# Designing a minibinder for a Paenibacillus acetyltransferase

How does a small helical protein grip a surface where acidic side chains lie among nonpolar patches? Covering nonpolar groups is generally favorable, but a carboxylate pulled out of water needs a polar partner in return. This site on a GNAT superfamily N-acetyltransferase from Paenibacillus presents both kinds of chemistry, spread over helices, strands and loops.

All structures and binding effects described here come from computational prediction, not from experiments.

Target sequence: MTVIIRTTQPEDLIPLTALMHEYVVGFYNNLWPGDEAIHLLINNLLNHQIGVQFVAEQDNQLIGFSTLYFTYSTMKAERVAIMNDLFVVEAFRDSEVETKLFEQCQQYTREYGCPYMSWITAETNVRAQQLFERLGATRGAWVNYSIT

Starting binder, 93 residues long: MEEAYDKLKNFMENIFDEYVENGDDLDELEKLIQEIFRKLLKEIQEKIEDSSDDPEKKDEYYKFYSKVNNLLFYFLIRIRKAEEELEEEEEEN

Co-folded model of the target and the binder:
Amino acid sequence: MTVIIRTTQPEDLIPLTALMHEYVVGFYNNLWPGDEAIHLLINNLLNHQIGVQFVAEQDNQLIGFSTLYFTYSTMKAERVAIMNDLFVVEAFRDSEVETKLFEQCQQYTREYGCPYMSWITAETNVRAQQLFERLGATRGAWVNYSIT
Amino acid sequence: MEEAYDKLKNFMENIFDEYVENGDDLDELEKLIQEIFRKLLKEIQEKIEDSSDDPEKKDEYYKFYSKVNNLLFYFLIRIRKAEEELEEEEEEN
């Protein structure tokens, strides 16, 4: 069966929200931000200005998604993309679907004129780290900080 | 909803086992499963939309939607594997 990788459409709202719930609550065990906030984010990404979302669709069901956000690199004075999310449902982990979503993000980043795509992953997520290294990603040397 | 999920899974396991044991048409099984799950996922989606003022119930419906969606692909993958094995046996003969 053929997987389709595409940008999101308004009709995806509820199935995509459910997939994002599975990602946020199920996979990461985080608090759900609430439907209003998530729907606003999904809708704000439909115009491809602050970012773009892709979905993987098979058999008329969503089975994965990814999110790119666009920002600037001061050092290059150019736009860059951040791959904030990459997720597939359990049945398709270690399948070509995850790679196809990644490659679509990479392709869009190049076509948008960004010099690179960057992202972070959990230190404990060895499976994802190994995938990215097989895909040719370079591990960064920068330390990530946050403050609340 | 966990009871409903368990009943659905057991029901679908029995149908799958019958089709495999009887040598029934696996393409027909795939179409049947897709129709059943499409209707069910649509119904859950409608429940999510109708639960806009009850966050706790809505959270339960999202979890149920995800479990049902995963169950669909659990069966579709098994059906397609079974079809592949039959095709390989036919080519060898």
């Amino acid at each position: 069966m053929t997987v389709i990788i595409r940008t999101t459409q308004p009709e995806d709202l509820i199935p995509l929200t459910a997939l994002m719930h599975e990602y946020v609550v199920g996979f990461y065990n985080n608090l759900w931000p609430g439907d209003e906030a998530i729907h606003l984010l999904i809708n704000n990404l439909l115009n491809h200005q602050i970012g773009v979302q892709f979905v993987a669709e098979q058999d008329n069901q969503l089975i994965g998604f990814s999110t790119l956000y666009f920002t600037y690199s001061t050092m290059k004075a150019e736009r860059v993309a951040i791959m904030n999310d990459l997720f597939v449902v359990e049945a398709f982990r270690d399948s070509e679907v995850e790679t196809k979503l990644f490659e679509q993000c990479q392709q869009y980043t190049r076509e948008y004129g960004c010099p690179y795509m960057s992202w972070i992953t959990a230190e404990t997520n060895v499976r994802a780290q190994q995938l990215f290294e097989r895909l040719g990603a370079t591990r960064g040397a920068w330390v990530n900080y946050s403050i609340t | 909803m966990e009871e409903a999920y368990d009943k659905l899974k057991n029901f679908m396991e029995n149908i799958f086992d019958e089709y495999v044991e009887n040598g029934d048409d696996l393409d027909e099984l795939e179409k049947l499963i897709q129709e059943i799950f499409r209707k069910l996922l649509k119904e859950i989606q409608e429940k999510i939309e109708d639960s806009s003022d009850d966050p706790e119930k809505k959270d339960e419906y999202y979890k149920f939607y995800s479990k049902v969606n995963n169950l669909l692909f659990y069966f579709l993958i098994r059906i397609r594997k079974a079809e592949e094995e039959l095709e390989e046996e036919e080519e060898e003969n």

Mutations are always in the binder. Each trial is built on and compared with the running best, initially the starting design.

## Trial 1

What happens when K58->T and N70->R are made together in helix 3?

The result is a large predicted loss, so the starting design stays. Binder position 58 trades its salt bridge with target D35 for a hydrogen bond, while position 70 makes the opposite trade with target E22. Binder N69 also loses its hydrogen bond to the backbone of target L62. This trial alone cannot assign the loss to either mutation.

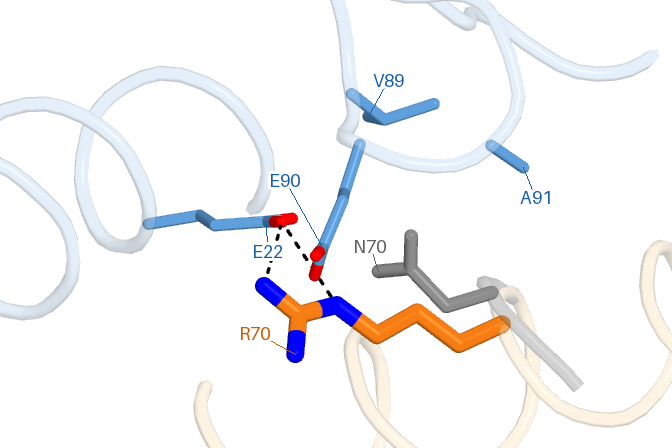
N70->R near target E22, V89, E90 and A91, with the old side chain gray, the new one orange and target residues blue. These views use one predicted model apiece and draw its polar contacts as dashes; a bond that most other predictions lack is treated as absent in the text.

## Trial 2

How does the design respond to Y65->L with F73->Y, both in helix 3?

It suffers a large predicted loss. In the running best, binder Y65 rests against target P15 and A18, and binder F73 nestles among target Q58, D59, Q61, I63 and F92. The variant cannot be placed reliably, so the cause could be the missing ring, the added hydroxyl or both.

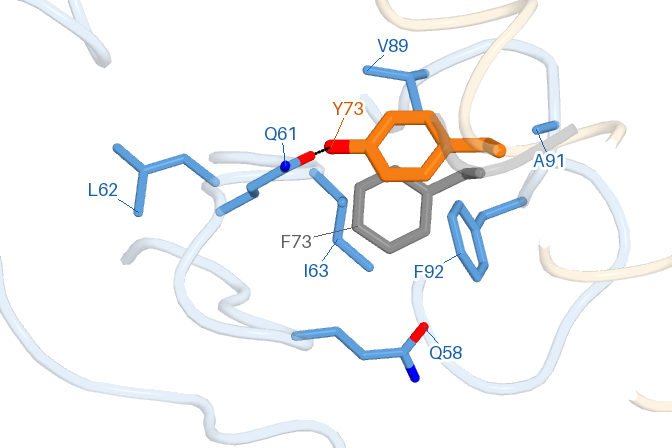
F73->Y with target Q58, Q61, I63 and F92.

## Trial 3

What do P55->E and D59->F do to predicted binding?

They bring a predicted gain, and both helix 3 mutations enter the running best. Binder D59 hydrogen-bonds to target H21, whereas the new phenylalanine lies against target H21, V25 and W32. Binder P55 has no steady contact, and its replacement puts a negative charge near target D35. Covering nonpolar surface plausibly outweighs that repulsion, although neither mutation is tested alone.

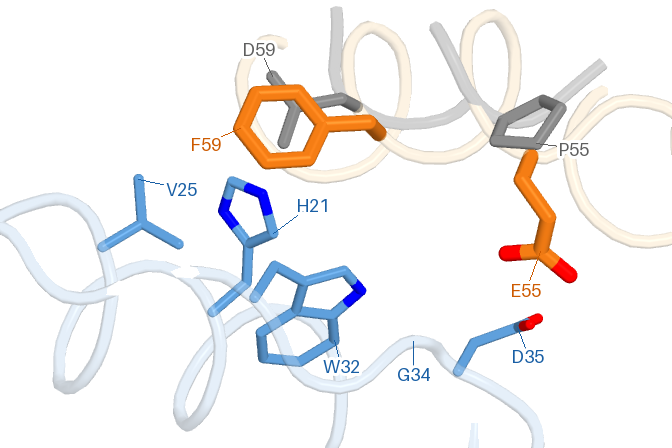
D59->F and P55->E with target H21, V25, W32, G34 and D35.

## Trial 4

Does R80->K, in helix 3, make a difference?

Yes, it gives a predicted loss. Lysine still touches target M1 but lacks arginine's salt bridge to target D59, and binder L76 loses contact with that aspartate too. Positive charge alone seems insufficient: arginine's reach and broad guanidinium group probably matter.

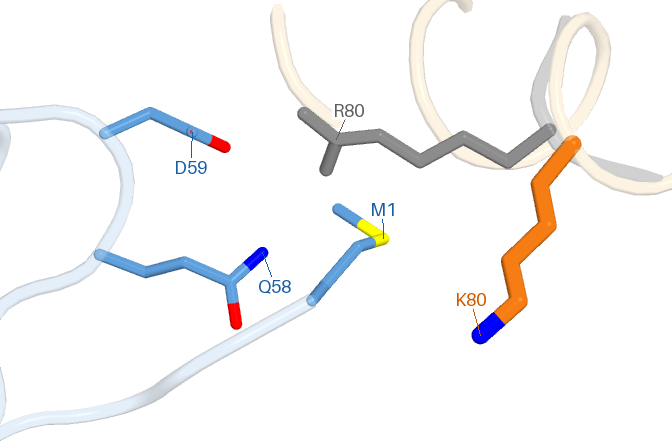
R80->K with target M1, Q58 and D59.

## Trial 5

What follows from placing acids in helix 3 through Y62->D and Y65->E?

A large predicted loss follows, with no dependable binding arrangement. In the running best, binder Y62 lies across target T17, A18, H21 and D35 and hydrogen-bonds to target D35 and H39, while binder Y65 covers target P15 and A18. The mutations remove both rings and add negative charge facing an acidic site, and either effect could hurt.

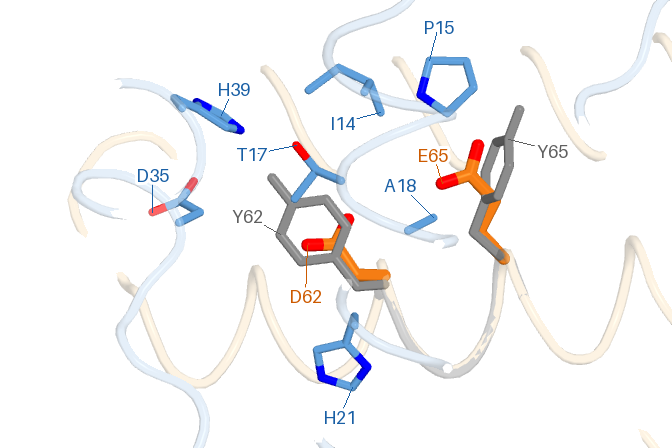
Y62->D and Y65->E, laid onto the earlier design's pose, with target P15, A18, H21, D35 and H39.

## Trial 6

How does leucine compare with phenylalanine in the helix 3 mutation F73->L?

The predicted loss is large. Leucine keeps contact with target I63 and F92 but no longer reaches target Q58, D59 or Q61. Both side chains are hydrophobic, so the ring's size and flat shape probably explain the difference.

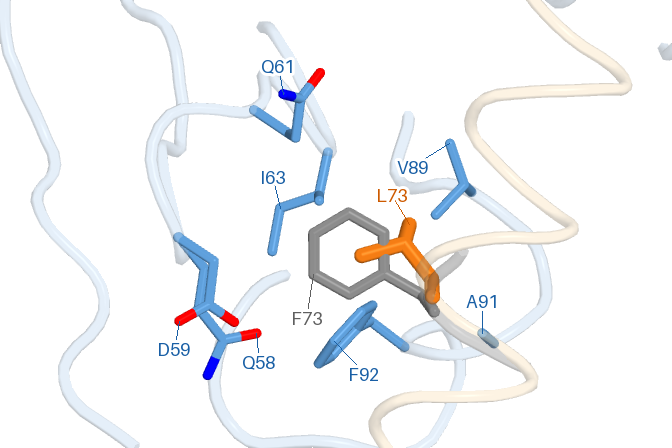
F73->L with target Q58, D59, Q61, I63 and F92.

## Trial 7

What is the effect of L41->Y and E49->G in helix 2?

Predicted binding is essentially unchanged, and neither mutation is kept. Tyrosine leans on target Q61 as leucine does, and binder E49 only grazes target I14, so glycine has little contact to give up.

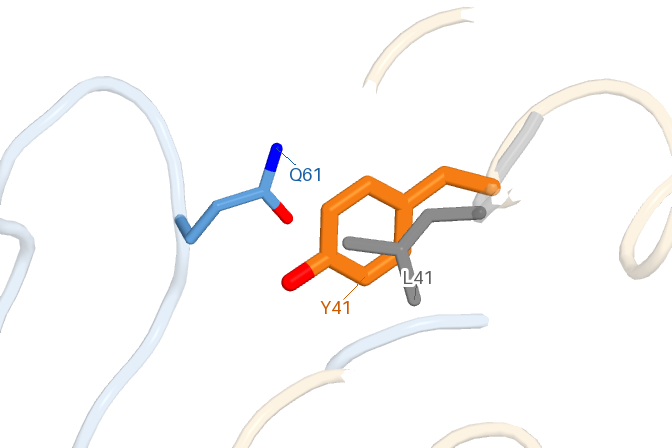
L41->Y beside target Q61.

## Trial 8

What comes of exchanging an amide for a hydrocarbon with N70->L in helix 3?

The exchange causes a large predicted loss and leaves the binder's placement uncertain. Binder N70 hydrogen-bonds to target E22, which leucine's side chain cannot do. A likely cost is crowding that carboxylate without offering it a partner.

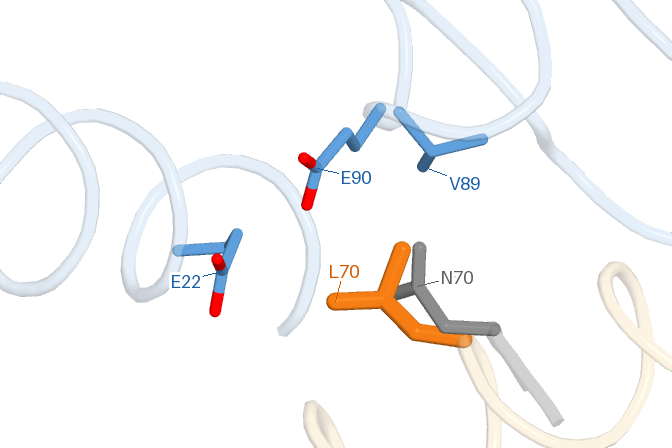
N70->L with target E22, V89 and E90.

## Trial 9

How does K58->T fare on its own?

It yields a predicted gain and joins P55->E and D59->F in the running best. Threonine replaces the salt bridge to target D35 with a hydrogen bond. Binder E55 now touches that aspartate and hydrogen-bonds to its backbone, while binder Y62 gives up its own bond to it and gains contact with target I14. The shorter side chain may let this end of helix 3 settle more snugly. The result also points to N70->R as the problem in trial 1, though the surrounding sequence now differs.

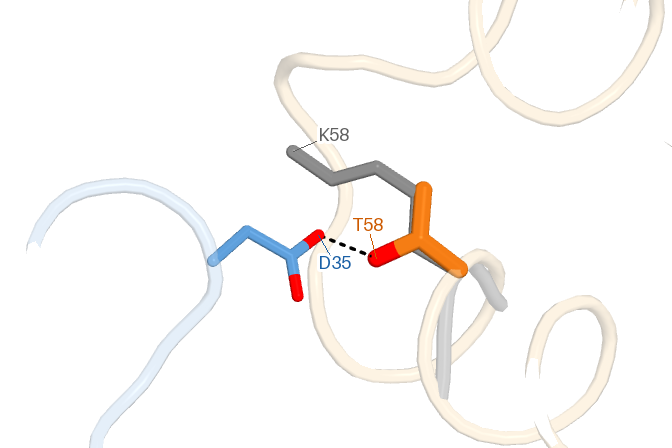
K58->T beside target D35.

## Trial 10

What happens when L41->N makes a helix 2 position polar?

There is a large predicted loss. Asparagine hydrogen-bonds to target Q61, where leucine simply rests against it. Elsewhere, binder N69 loses its bond to the backbone of target L62, and binder Y62 loses contact with target I14 and D35. Since tyrosine is tolerated in trial 7, this position seems to need nonpolar bulk more than a hydrogen bond.

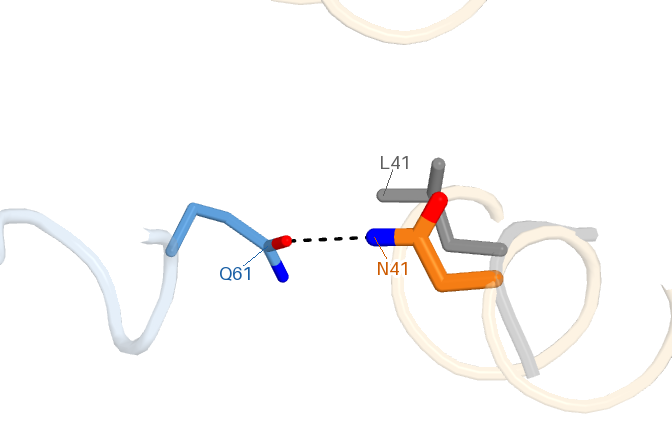
L41->N beside target Q61.

## Trial 11

Where do F73->T and L76->Q, in helix 3, leave the design?

They leave it with a predicted loss. Threonine touches target V89 and F92 but gives up the ring's contacts with target Q58, D59, Q61 and I63. Glutamine exchanges leucine's contact with target D59 for a hydrogen bond to target Q58, and binder N69 gains hydrogen bonds to target Q61. These polar links may repay only part of the lost packing.

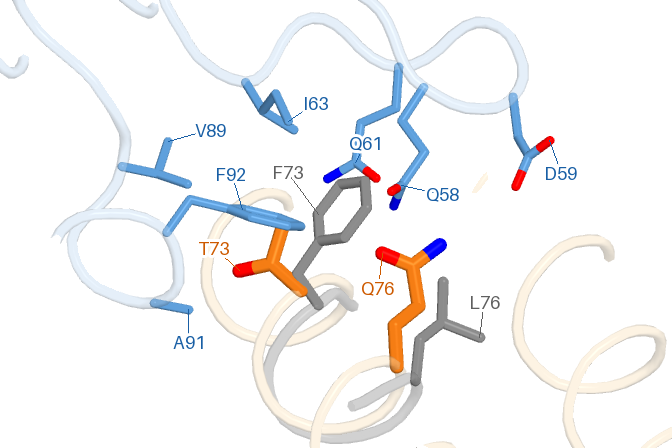
F73->T and L76->Q with target Q58, D59, Q61, I63, V89 and F92.

## Trial 12

What does Y65->V do in the middle of helix 3?

It produces a large predicted loss, and no trustworthy complex emerges. Valine is probably too short to cover target P15 and A18 as tyrosine does, and its branching near the backbone suits helices poorly. Removing this tyrosine may therefore contribute to the losses in trials 2 and 5.

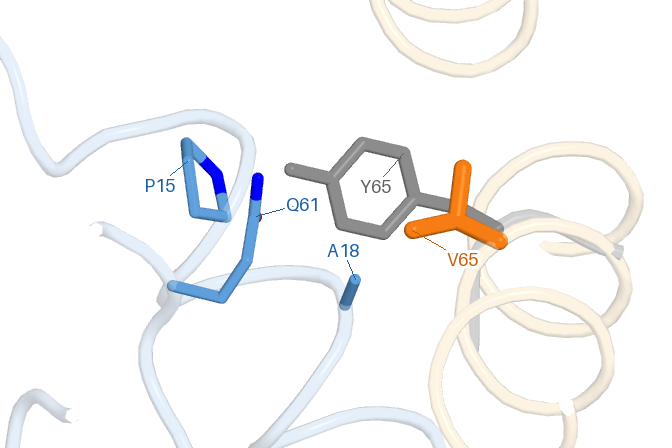
Y65->V, laid onto the earlier design's pose, with target P15, A18 and Q61.

## Trial 13

What results when S66->G accompanies F73->L in helix 3?

The pair gives a predicted loss. Leucine again keeps only target I63 and F92 from the ring's partners. Glycine lacks serine's hydrogen bond to the backbone of target A18 and hardly reaches target E22. The contacts do not explain why the loss is milder than in trial 6, and because the running best differs, glycine cannot be credited.

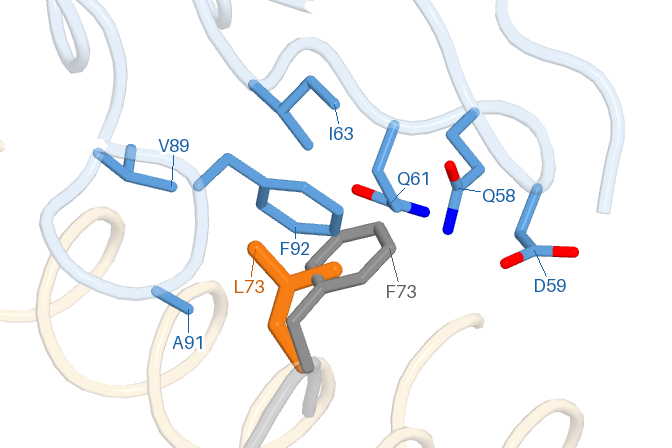
F73->L among target Q58, D59, Q61, I63 and F92.

## Trial 14

How does the single mutation Y62->I affect the design?

A large predicted loss results, with no convincing fit to the target. From helix 3, binder Y62 spans target I14, T17, A18, H21 and D35 and hydrogen-bonds to target H39. Isoleucine offers neither a broad ring nor a hydroxyl, so being hydrophobic appears insufficient here.

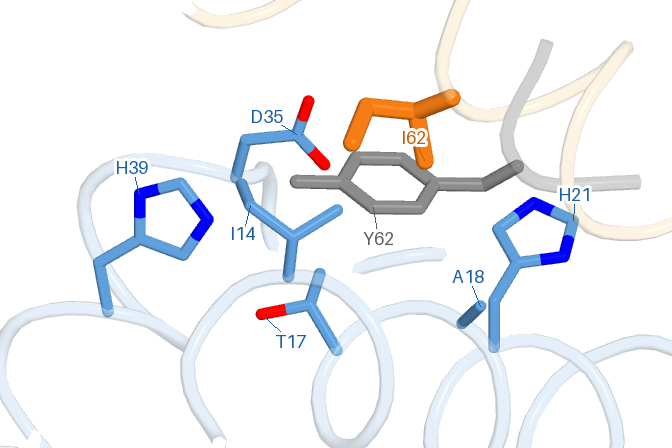
Y62->I with target I14, T17, A18, H21, D35 and H39.

## Trial 15

What is the outcome of combining N70->R with R80->Y in helix 3?

The combination brings a large predicted loss. Binder position 70 moves from a hydrogen bond to a salt bridge with target E22. Position 80 does the reverse with target D59 while still touching target M1. The effects cannot be separated, but both trials containing N70->R fare badly, suggesting that arginine is too bulky there despite its complementary charge.

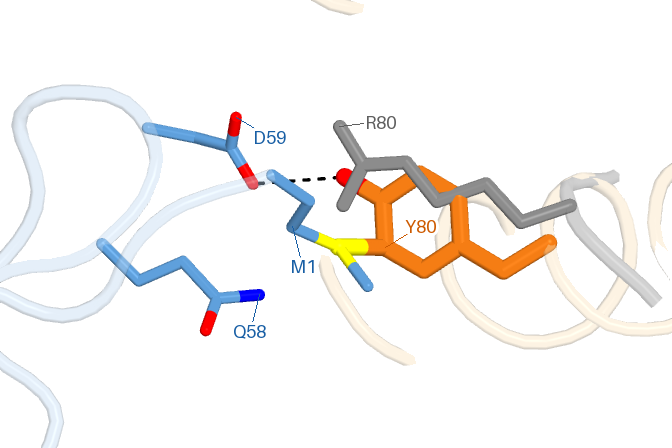
R80->Y with target M1, Q58 and D59.

## Trial 16

How do L41->N in helix 2 and Y62->H in helix 3 perform together?

They give a large predicted loss, and the variant's contacts are too uncertain to read. Binder L41, which rests on target Q61, is already costly to replace with asparagine alone. Histidine may also fall short of tyrosine's reach toward target H39, but this trial cannot show that.

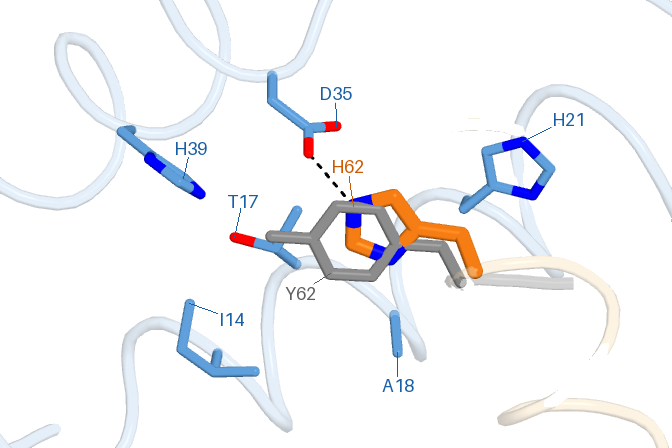
Y62->H with target I14, T17, A18, H21, D35 and H39.

## What this target wants from a binder

The overall best design comes from trial 9 and carries P55->E, K58->T and D59->F. It shows a large predicted gain over the start, and its interface is modelled with confidence.

Final sequence: MEEAYDKLKNFMENIFDEYVENGDDLDELEKLIQEIFRKLLKEIQEKIEDSSDDEEKTFEYYKFYSKVNNLLFYFLIRIRKAEEELEEEEEEN

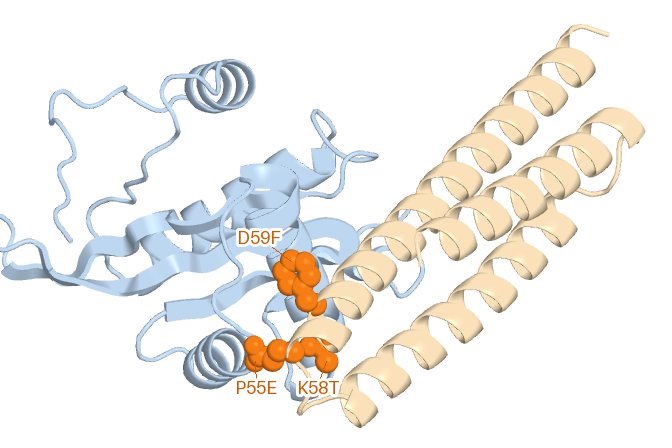
The whole final complex, with the target pale blue, the binder pale orange and side chains that differ from the start as orange spheres.

The predictions favor an interface carried by aromatic side chains along binder helix 3: tyrosine at 62 against target H21 and H39, tyrosine at 65 over target P15 and A18, and phenylalanine at 73 spanning target Q61, I63 and F92. Phenylalanine at 59, introduced together with glutamate at 55, extends this surface to target V25 and W32.

Around the target's acids, the predictions favor partners of the right size: threonine at 58 for target D35, asparagine at 70 for target E22 and arginine at 80 for target D59. On helix 2, they favor leucine or tyrosine at 41 against target Q61.

They argue against replacing the rings at binder positions 62, 65 and 73 with smaller side chains, putting leucine or probably arginine at 70, and using lysine at 80. Trading packing for a hydrogen bond, as asparagine does at 41, is also disfavored: a new polar contact does not by itself mean a predicted gain.